Nanobody edits against a helix-turn-helix protein from Akkermansia glycaniphila

A lone phenylalanine stood out among the many charged side chains of the binding site on this target, a helix-turn-helix protein (or one domain of it) from Akkermansia glycaniphila. All structures and outcomes here were computed rather than measured, with each change in binding reflecting how a structure prediction model rated the variant's interface.

Target sequence: MEQKRIGLNIIGENLRRIRKSKKWTQTALIAHCQIMGWQLSRESLAKVETGLRRVNDAEVCLFAKVLRCPIDALMEGADEFLLAVARHGPDVS

Starting nanobody (VHH), numbered sequentially rather than by an antibody scheme: EVQLVESGGGLVQAGESLRLSCAASGSISEVDRMGWYRQPPGKQREGVAAINSAGVIYYAESVKGRFAISKANAKNTVYLQMNSLRPEDTAVYYCKVRGLDGPYWGQGTQVTVSS

In silico complex, binder last:
């Protein structure tokens, strides 16, 4: 029963909260991304916000730029489940 | 104001199970995450399990396969089923619900697992 229900990013819930605090729809956020030259689909954004899509470090920076927020706002409380989201294993000695 | 009420804690033997419950006493706008956190004696609070509004689940590695988080849609209640309990699971367990207005925390319930 373990399908694609495991969280794959640490910023999606904060991203959604910040977007909603600005009263932006997902479509509005996508429009701002497209103005910057970032072709992010609404489906991809929905997966990011719910934690079903991985997000790389460049994408975190782009989200912060689009939302005009500090990167720290996207990372708030993100350390609670870092090991659950990270894909690399522990050091082997 | 909104209050989170936890229940189900107690003293059990290693290998036994407990089920924690957490219910909100009022409305929380735009809930995006519900979860369980624990503070072992002399240690920092740590995440145990969380479930978001889309049903996506996170577990600490130390509890994966033994603990199960769920929620009751009709009752605004989140549960933590804790199986195969170990002495290192001993901690105060806190419910946390995050909504638009910020996070709400429960008062904590003690879980003690003796060997």
């Amino acid at each position: 029963m373990e399908q694609k229900r495991i969280g794959l990013n640490i910023i999606g819930e904060n991203l959604r909260r910040i977007r909603k605090s600005k009263k932006w729809t997902q479509t509005a956020l996508i429009a701002h991304c497209q103005i910057m030259g970032w072709q992010l689909s609404r489906e991809s954004l929905a997966k990011v916000e719910t934690g079903l899509r991985r997000v790389n470090d460049a994408e975190v920076c782009l989200f912060a730029k689009v939302l005009r927020c500090p990167i720290d706002a996207l990372m708030e409380g993100a350390d609670e489940f870092l090991l659950a989201v990270a894909r690399h294993g522990p050091d082997v000695s | 104001e909104v209050q989170l009420v936890e229940s189900g804690g107690g003293l059990v033997q290693a290998g036994e199970s407990l089920r924690l419950s957490c219910a909100a006493s009022g409305s929380i706008s735009e809930v995006d995450r519900m979860g369980w956190y624990r503070q072992p004696p002399g240690k920092q609070r740590e995440g145990v399990a969380a479930i978001n509004s889309a049903g996506v689940i996170y577990y600490a590695e130390s509890v994966k396969g033994r603990f199960a988080i769920s929620k009751a849609n009709a009752k605004n209640t989140v549960y933590l089923q804790m199986n195969s309990l170990r002495p290192e699971d001993t901690a105060v367990y806190y419910c946390k619900v995050r909504g638009l207005d910020g996070p709400y925390w429960g008062q904590g319930t003690q879980v003690t697992v003796s060997s």

In the starting model that phenylalanine, F81, lay against the binder's Y37, A50 and Y58, while the neighbouring target E80 engaged the binder's R33, Y37 and K96. CDR1 faced a target helix bearing E13, R16, R17 and K20, and the backbone of I57 in CDR2 hydrogen-bonded to that of target R5 and G7. Each variant was built on and compared with the best design so far, called the reference.

V56L, in CDR2, was predicted to impair binding. Valine had rested against target R5 and L52, and leucine kept both while reaching G51. The binder's D32 and R98 gained contacts with target E13, but its I57 lost the backbone hydrogen bond to target G7. The longer side chain may have disturbed the pairing of the two backbones.

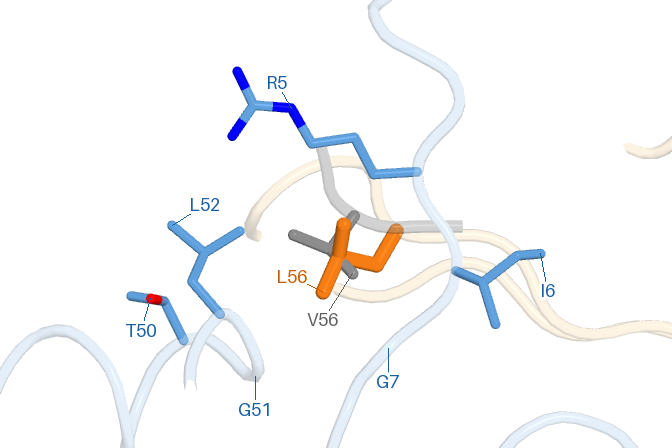
V56L beside target R5, G7, G51 and L52, with the old side chain in gray, the new one in orange and target residues in blue. Here and below, any dashes link polar atoms that lie close in one sampled model; the text follows the consensus of the predictions, so the two can differ.

With Y59V, also in CDR2, predicted affinity increased. Tyrosine and valine alike only grazed target F81 and A84, so the contacts did not explain the gain. The edit was carried forward into the reference.

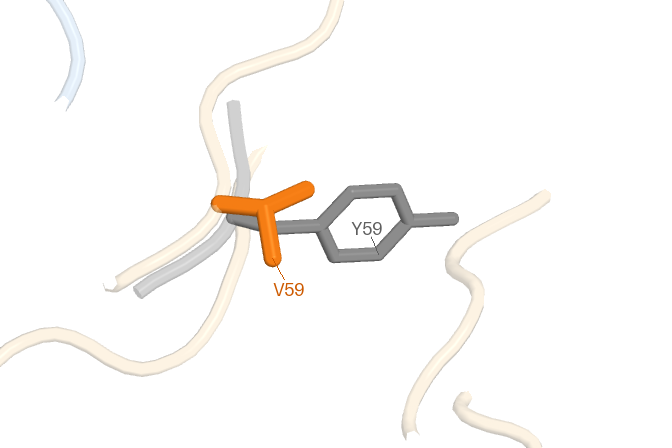
Y59V, with no target residue close enough to be drawn.

D32F+Y58W, spanning CDR1 and CDR2, was predicted to be beneficial. The binder's D32 had sat near the like-charged target E13, whereas phenylalanine lay along E13, R16, R17 and K20, whose side chains offer hydrocarbon stems beneath their charged tips. Tryptophan at binder position 58 kept target G7 and F81, exchanged V85 for G51 and hydrogen-bonded to the backbone of N9. Binder R33 lost its salt bridge to target E80, and binder N52 its hydrogen bond to target E13. This variant alone could not apportion the credit, and both edits joined the reference.

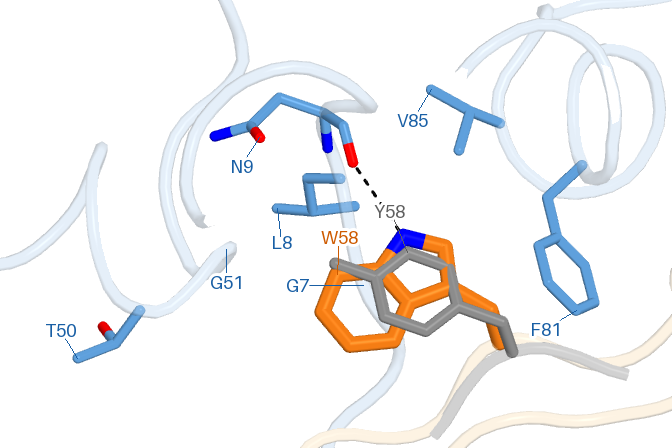
Y58W among target G7, N9, G51, F81 and V85.

The W58Y variant was predicted to bind more weakly. Tyrosine recovered target V85 but gave up G51 and the bond to the N9 backbone, and new contacts from binder E30 to target K20 and binder R33 to target F81 did not compensate. Because the binder's F32 stayed in place, this isolated a contribution from tryptophan, plausibly through its broader ring and its ring NH donor. The reference kept W58.

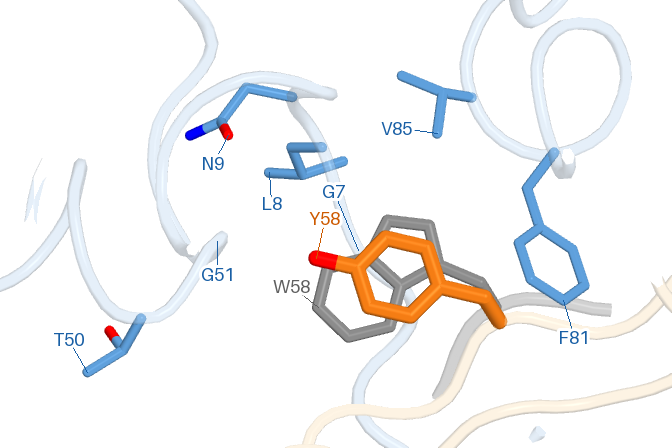
W58Y among target G7, N9, G51, F81 and V85.

Predicted affinity decreased sharply with V56F. The ring added target G7, T50 and G51 to valine's partners, R5 and L52. Elsewhere, however, the binder's F32, W58 and K96 lost their respective contacts with target E13, G51 and E80, the last a salt bridge. A bulky residue here probably made its local contacts at the expense of how the whole nanobody sat.

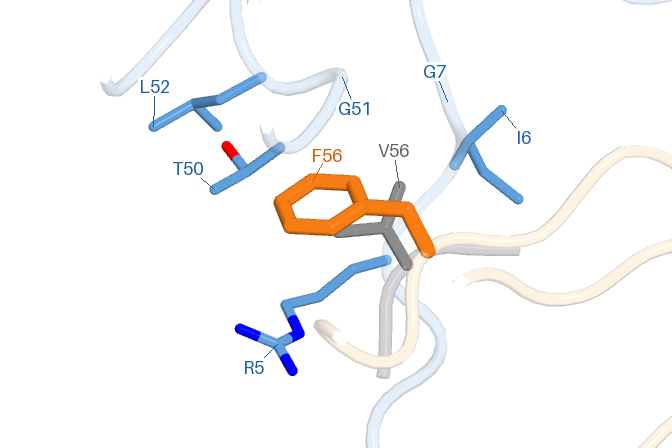
V56F beside target R5, G7, T50, G51 and L52.

S53G, in CDR2, was predicted to be deleterious. Serine had only brushed target R16, and glycine made no consistent contact. So small a change at the interface explained little, although glycine may have left the loop more flexible.

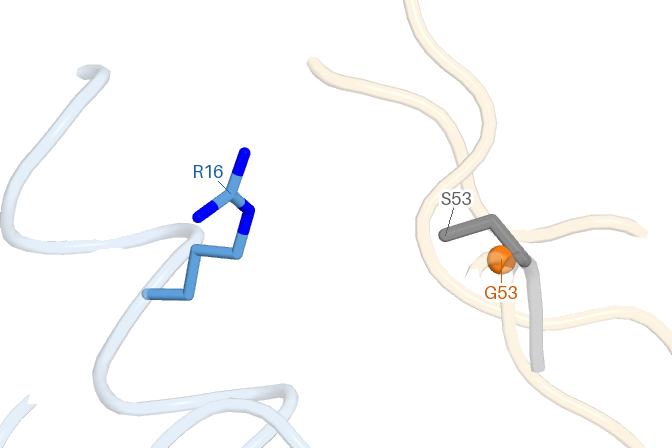
S53G near target R16.

F32L+V56A was predicted to be neutral. Leucine at binder position 32 retained only R16 of the target helix, alanine at 56 merely skimmed target R5, G7, T50 and L52, and the binder's W58 gained target A84. The smaller side chains were thus tolerated together, though one edit could have offset the other. The reference remained unchanged.

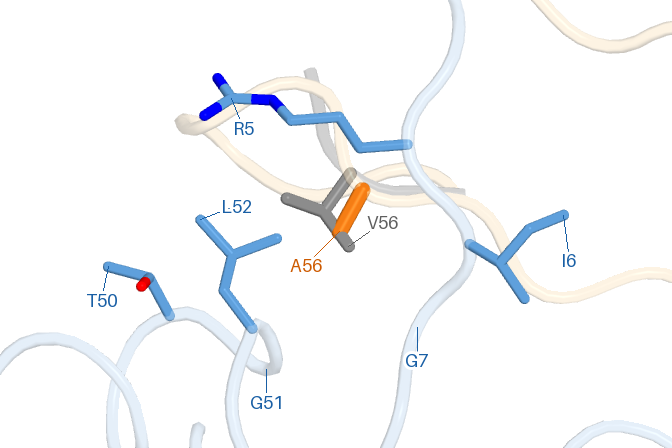
V56A beside target R5, G7, T50 and L52.

R33L, in CDR1, decreased predicted affinity. Arginine had lain against target E13 and formed a salt bridge with it, whereas leucine hardly reached it. The binder's F32 also lost E13, although its N52 gained a hydrogen bond and side-by-side contact with that glutamate. A long, positive side chain seemed the better match for this acidic spot.

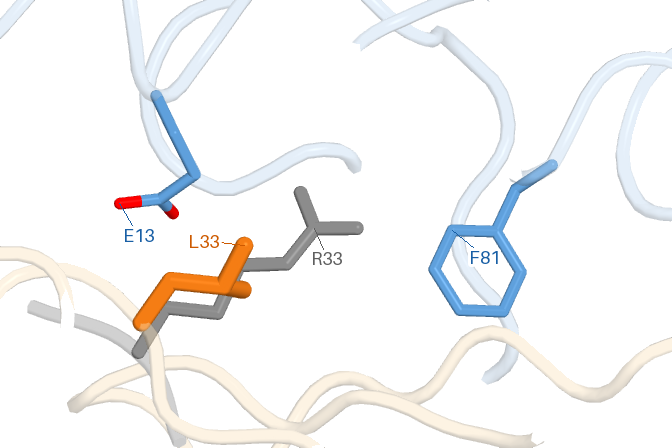
R33L near target E13 and F81.

In CDR3, R98K was predicted to impair binding. In the reference, arginine formed a salt bridge with target E76 and leaned against target R17 despite their like charges. Lysine instead paired with target E13 and hydrogen-bonded to N14, remaining near the charge of R17 without the close fit. Positive charge alone was apparently insufficient, and arginine's reach and flat guanidinium group may have mattered.

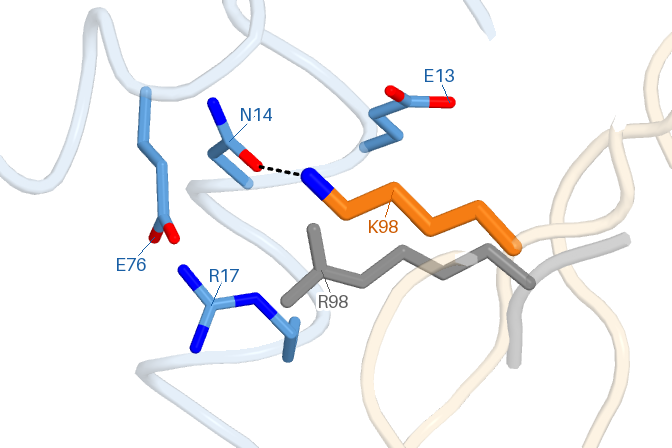
R98K among target E13, N14, R17 and E76.

The nanobody carrying V56M was predicted to bind more weakly. Methionine kept target R5 and L52 and added I6 and G7. As with phenylalanine at this position, binder F32 parted from target E13, W58 from G51, and K96 from E80. Leucine, phenylalanine and methionine had now all fared worse than valine, suggesting limited room even for a flexible side chain.

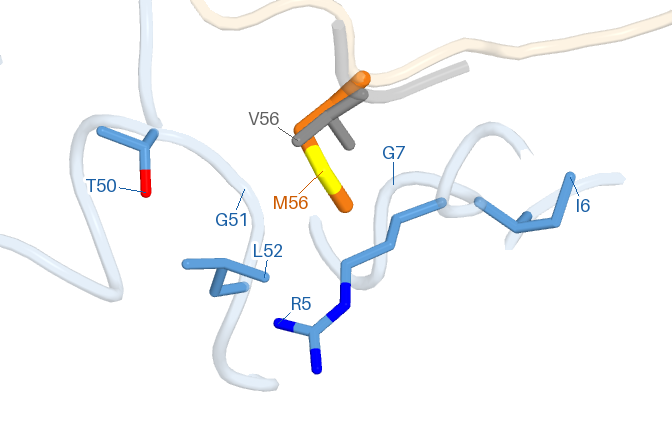
V56M beside target R5, I6, G7 and L52.

E30Q, in CDR1, was predicted to be deleterious. Glutamate had formed salt bridges with target R16 and K20, while glutamine offered only a hydrogen bond to K20. Since the two side chains are almost the same size and shape, the comparison pointed to the negative charge as the useful feature.

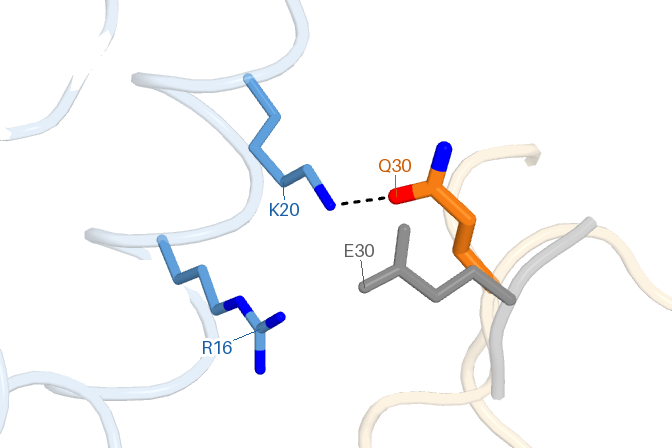
E30Q facing target R16 and K20.

For E30T+K96R, predicted affinity decreased. Neither new residue held a lasting contact, so the salt bridges from binder position 30 to target R16 and K20 disappeared, along with the one from position 96 in CDR3 to target E80. Arginine preserved lysine's charge without preserving its interaction. The share of the loss due to each edit could not be separated.

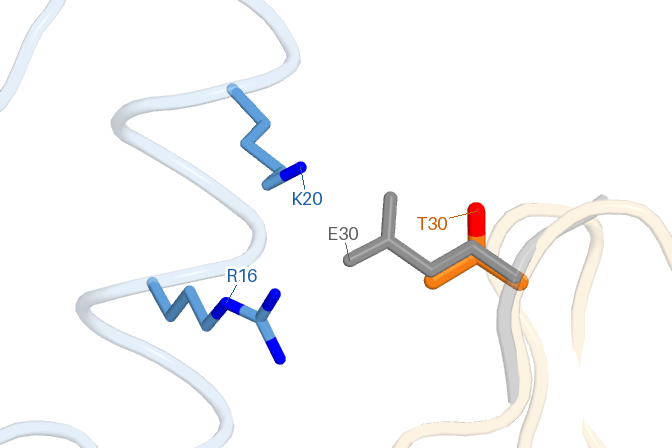
E30T facing target R16 and K20.

A50L+G99D, in CDR2 and CDR3, was predicted to impair binding. Leucine met target F81 as alanine had, and aspartate, like glycine, made only glancing contact with target R17. The clearer change was at target E80, which lost both its hydrogen bond from binder Y37 and its salt bridge from binder K96. Extra bulk against F81 might have displaced these partners, but neither edit was tested alone.

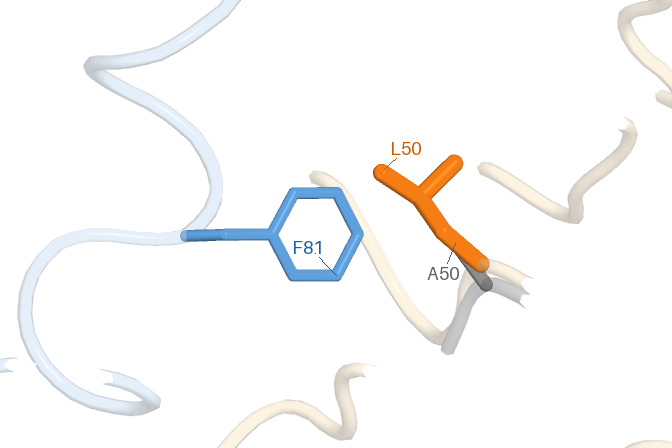
A50L beside target F81.

The F32Y variant was predicted to bind more weakly. Tyrosine still lay along target E13, R16 and R17 but no longer met K20. Its hydroxyl may have been awkward to accommodate along the helix. The missing K20 contact was an incomplete explanation, since leucine had also lacked it in the neutral F32L+V56A variant.

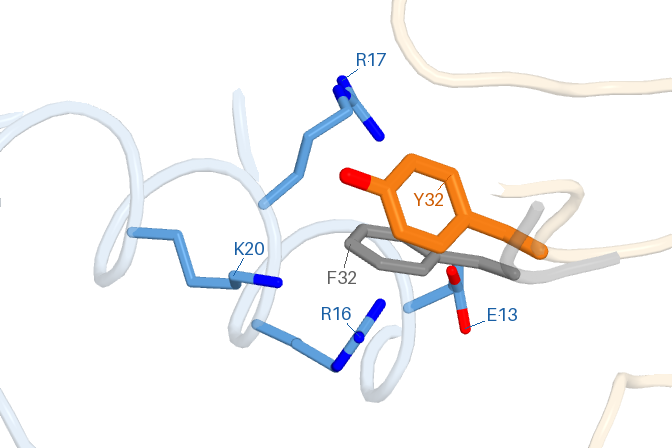
F32Y against target E13, R16, R17 and K20.

K96Y was predicted to be deleterious. The salt bridge to target E80 vanished, and tyrosine found no stable partner. The binder's Y37 also lost its hydrogen bond to E80 and its contact with target F81, while the backbone of binder G47 picked up a bond to E80 and binder E30 settled against target K20. Lysine appeared to supply a matching charge and to leave the nearby framework contacts intact.

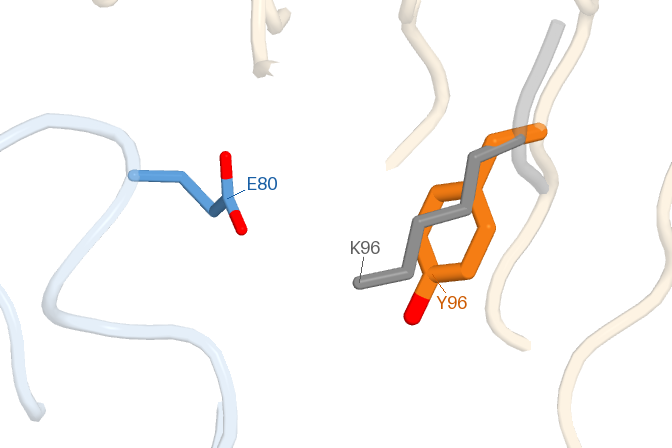
K96Y near target E80.

A54L, in CDR2, decreased predicted affinity. Alanine had made only faint contact with target R5 in the reference, whereas leucine rested on target T50. No lost interaction clearly accounted for the result.

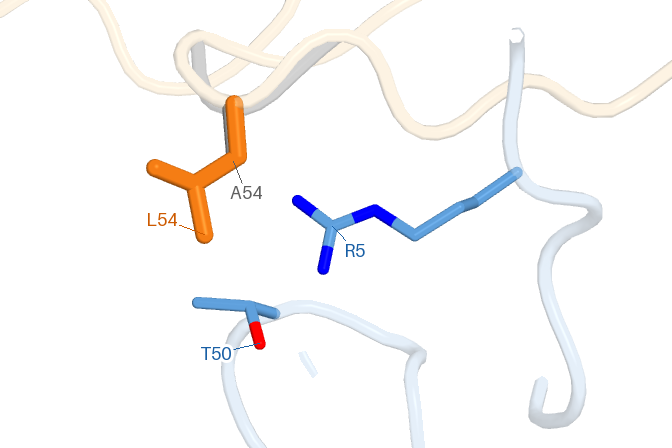
A54L near target R5 and T50.

With A50Y+G99E, the nanobody was predicted to bind more weakly. Tyrosine maintained the contact with target F81, glutamate stayed at the fringe of target R17 without forming a salt bridge, and binder K96 lost its bridge to target E80. This echoed A50L+G99D, but both variants combined a larger residue at 50 with an acid at 99, so either feature could have been responsible.

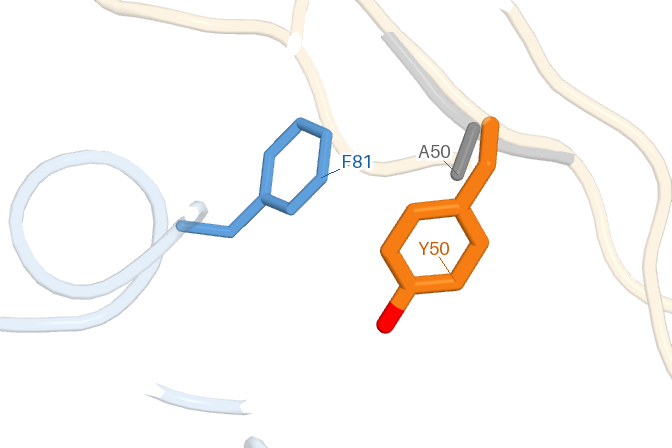
A50Y beside target F81.

L100M, in CDR3, was predicted to improve binding. Leucine had contacted only target K20, while methionine extended across R17, K20 and S21. Its unbranched, flexible side chain probably followed the helix surface more closely. The edit was carried forward.

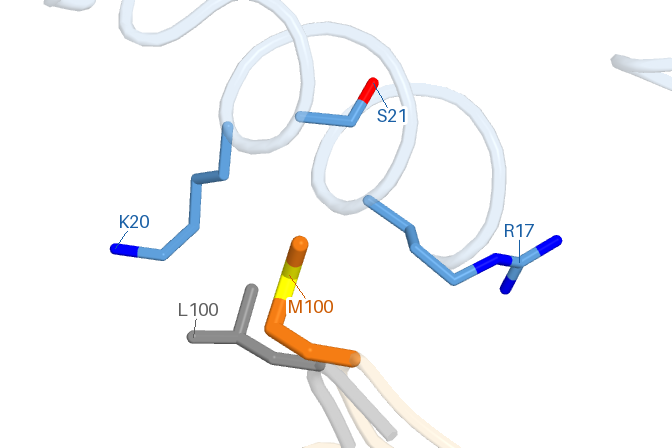
L100M against target R17, K20 and S21.

The best design overall carried D32F+Y58W+Y59V+L100M and was predicted to bind much more tightly than the starting nanobody, with moderate confidence in its modelled interface.

Final sequence: EVQLVESGGGLVQAGESLRLSCAASGSISEVFRMGWYRQPPGKQREGVAAINSAGVIWVAESVKGRFAISKANAKNTVYLQMNSLRPEDTAVYYCKVRGMDGPYWGQGTQVTVSS

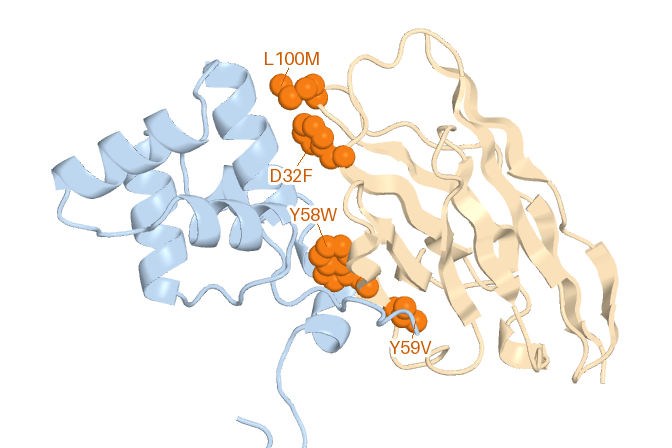
The whole final complex, with the target in pale blue, the binder in pale orange and the side chains that differ from the start as orange spheres.

Along the target's charged helix, the predictions favored matching charges alongside nonpolar side chains. The binder did best with an acid at 30 for target R16 and K20, arginine at 33 beside target E13, and arginine at 98 lying against target R17 and reaching E76. In the final model, binder R33 still touched E13, though without the salt bridge. Phenylalanine at 32 and methionine at 100 covered the helix, with the firmer evidence for methionine, since D32F was never tested singly and leucine at 32 was tolerated in a paired edit.

Around target E80 and F81, the favored binder had lysine at 96 for the salt bridge and tryptophan at 58 to span F81, G7, G51 and the N9 backbone, supported by its unchanged Y37 and A50. Near the target's N-terminus, the predictions favored a small residue at binder position 56, next to the backbone pairing made by I57. They also preferred valine at 59, serine at 53 and alanine at 54, for reasons the contacts left unclear. They argued against enlarging position 56, adding a hydroxyl at 32, removing the charge at 30, 33 or 96, substituting lysine at 98, or combining bulk at 50 with an acid at 99. Extra contacts at an edited residue were an unreliable guide, and every variant that broke the bridge from binder K96 to target E80 was predicted to bind more weakly.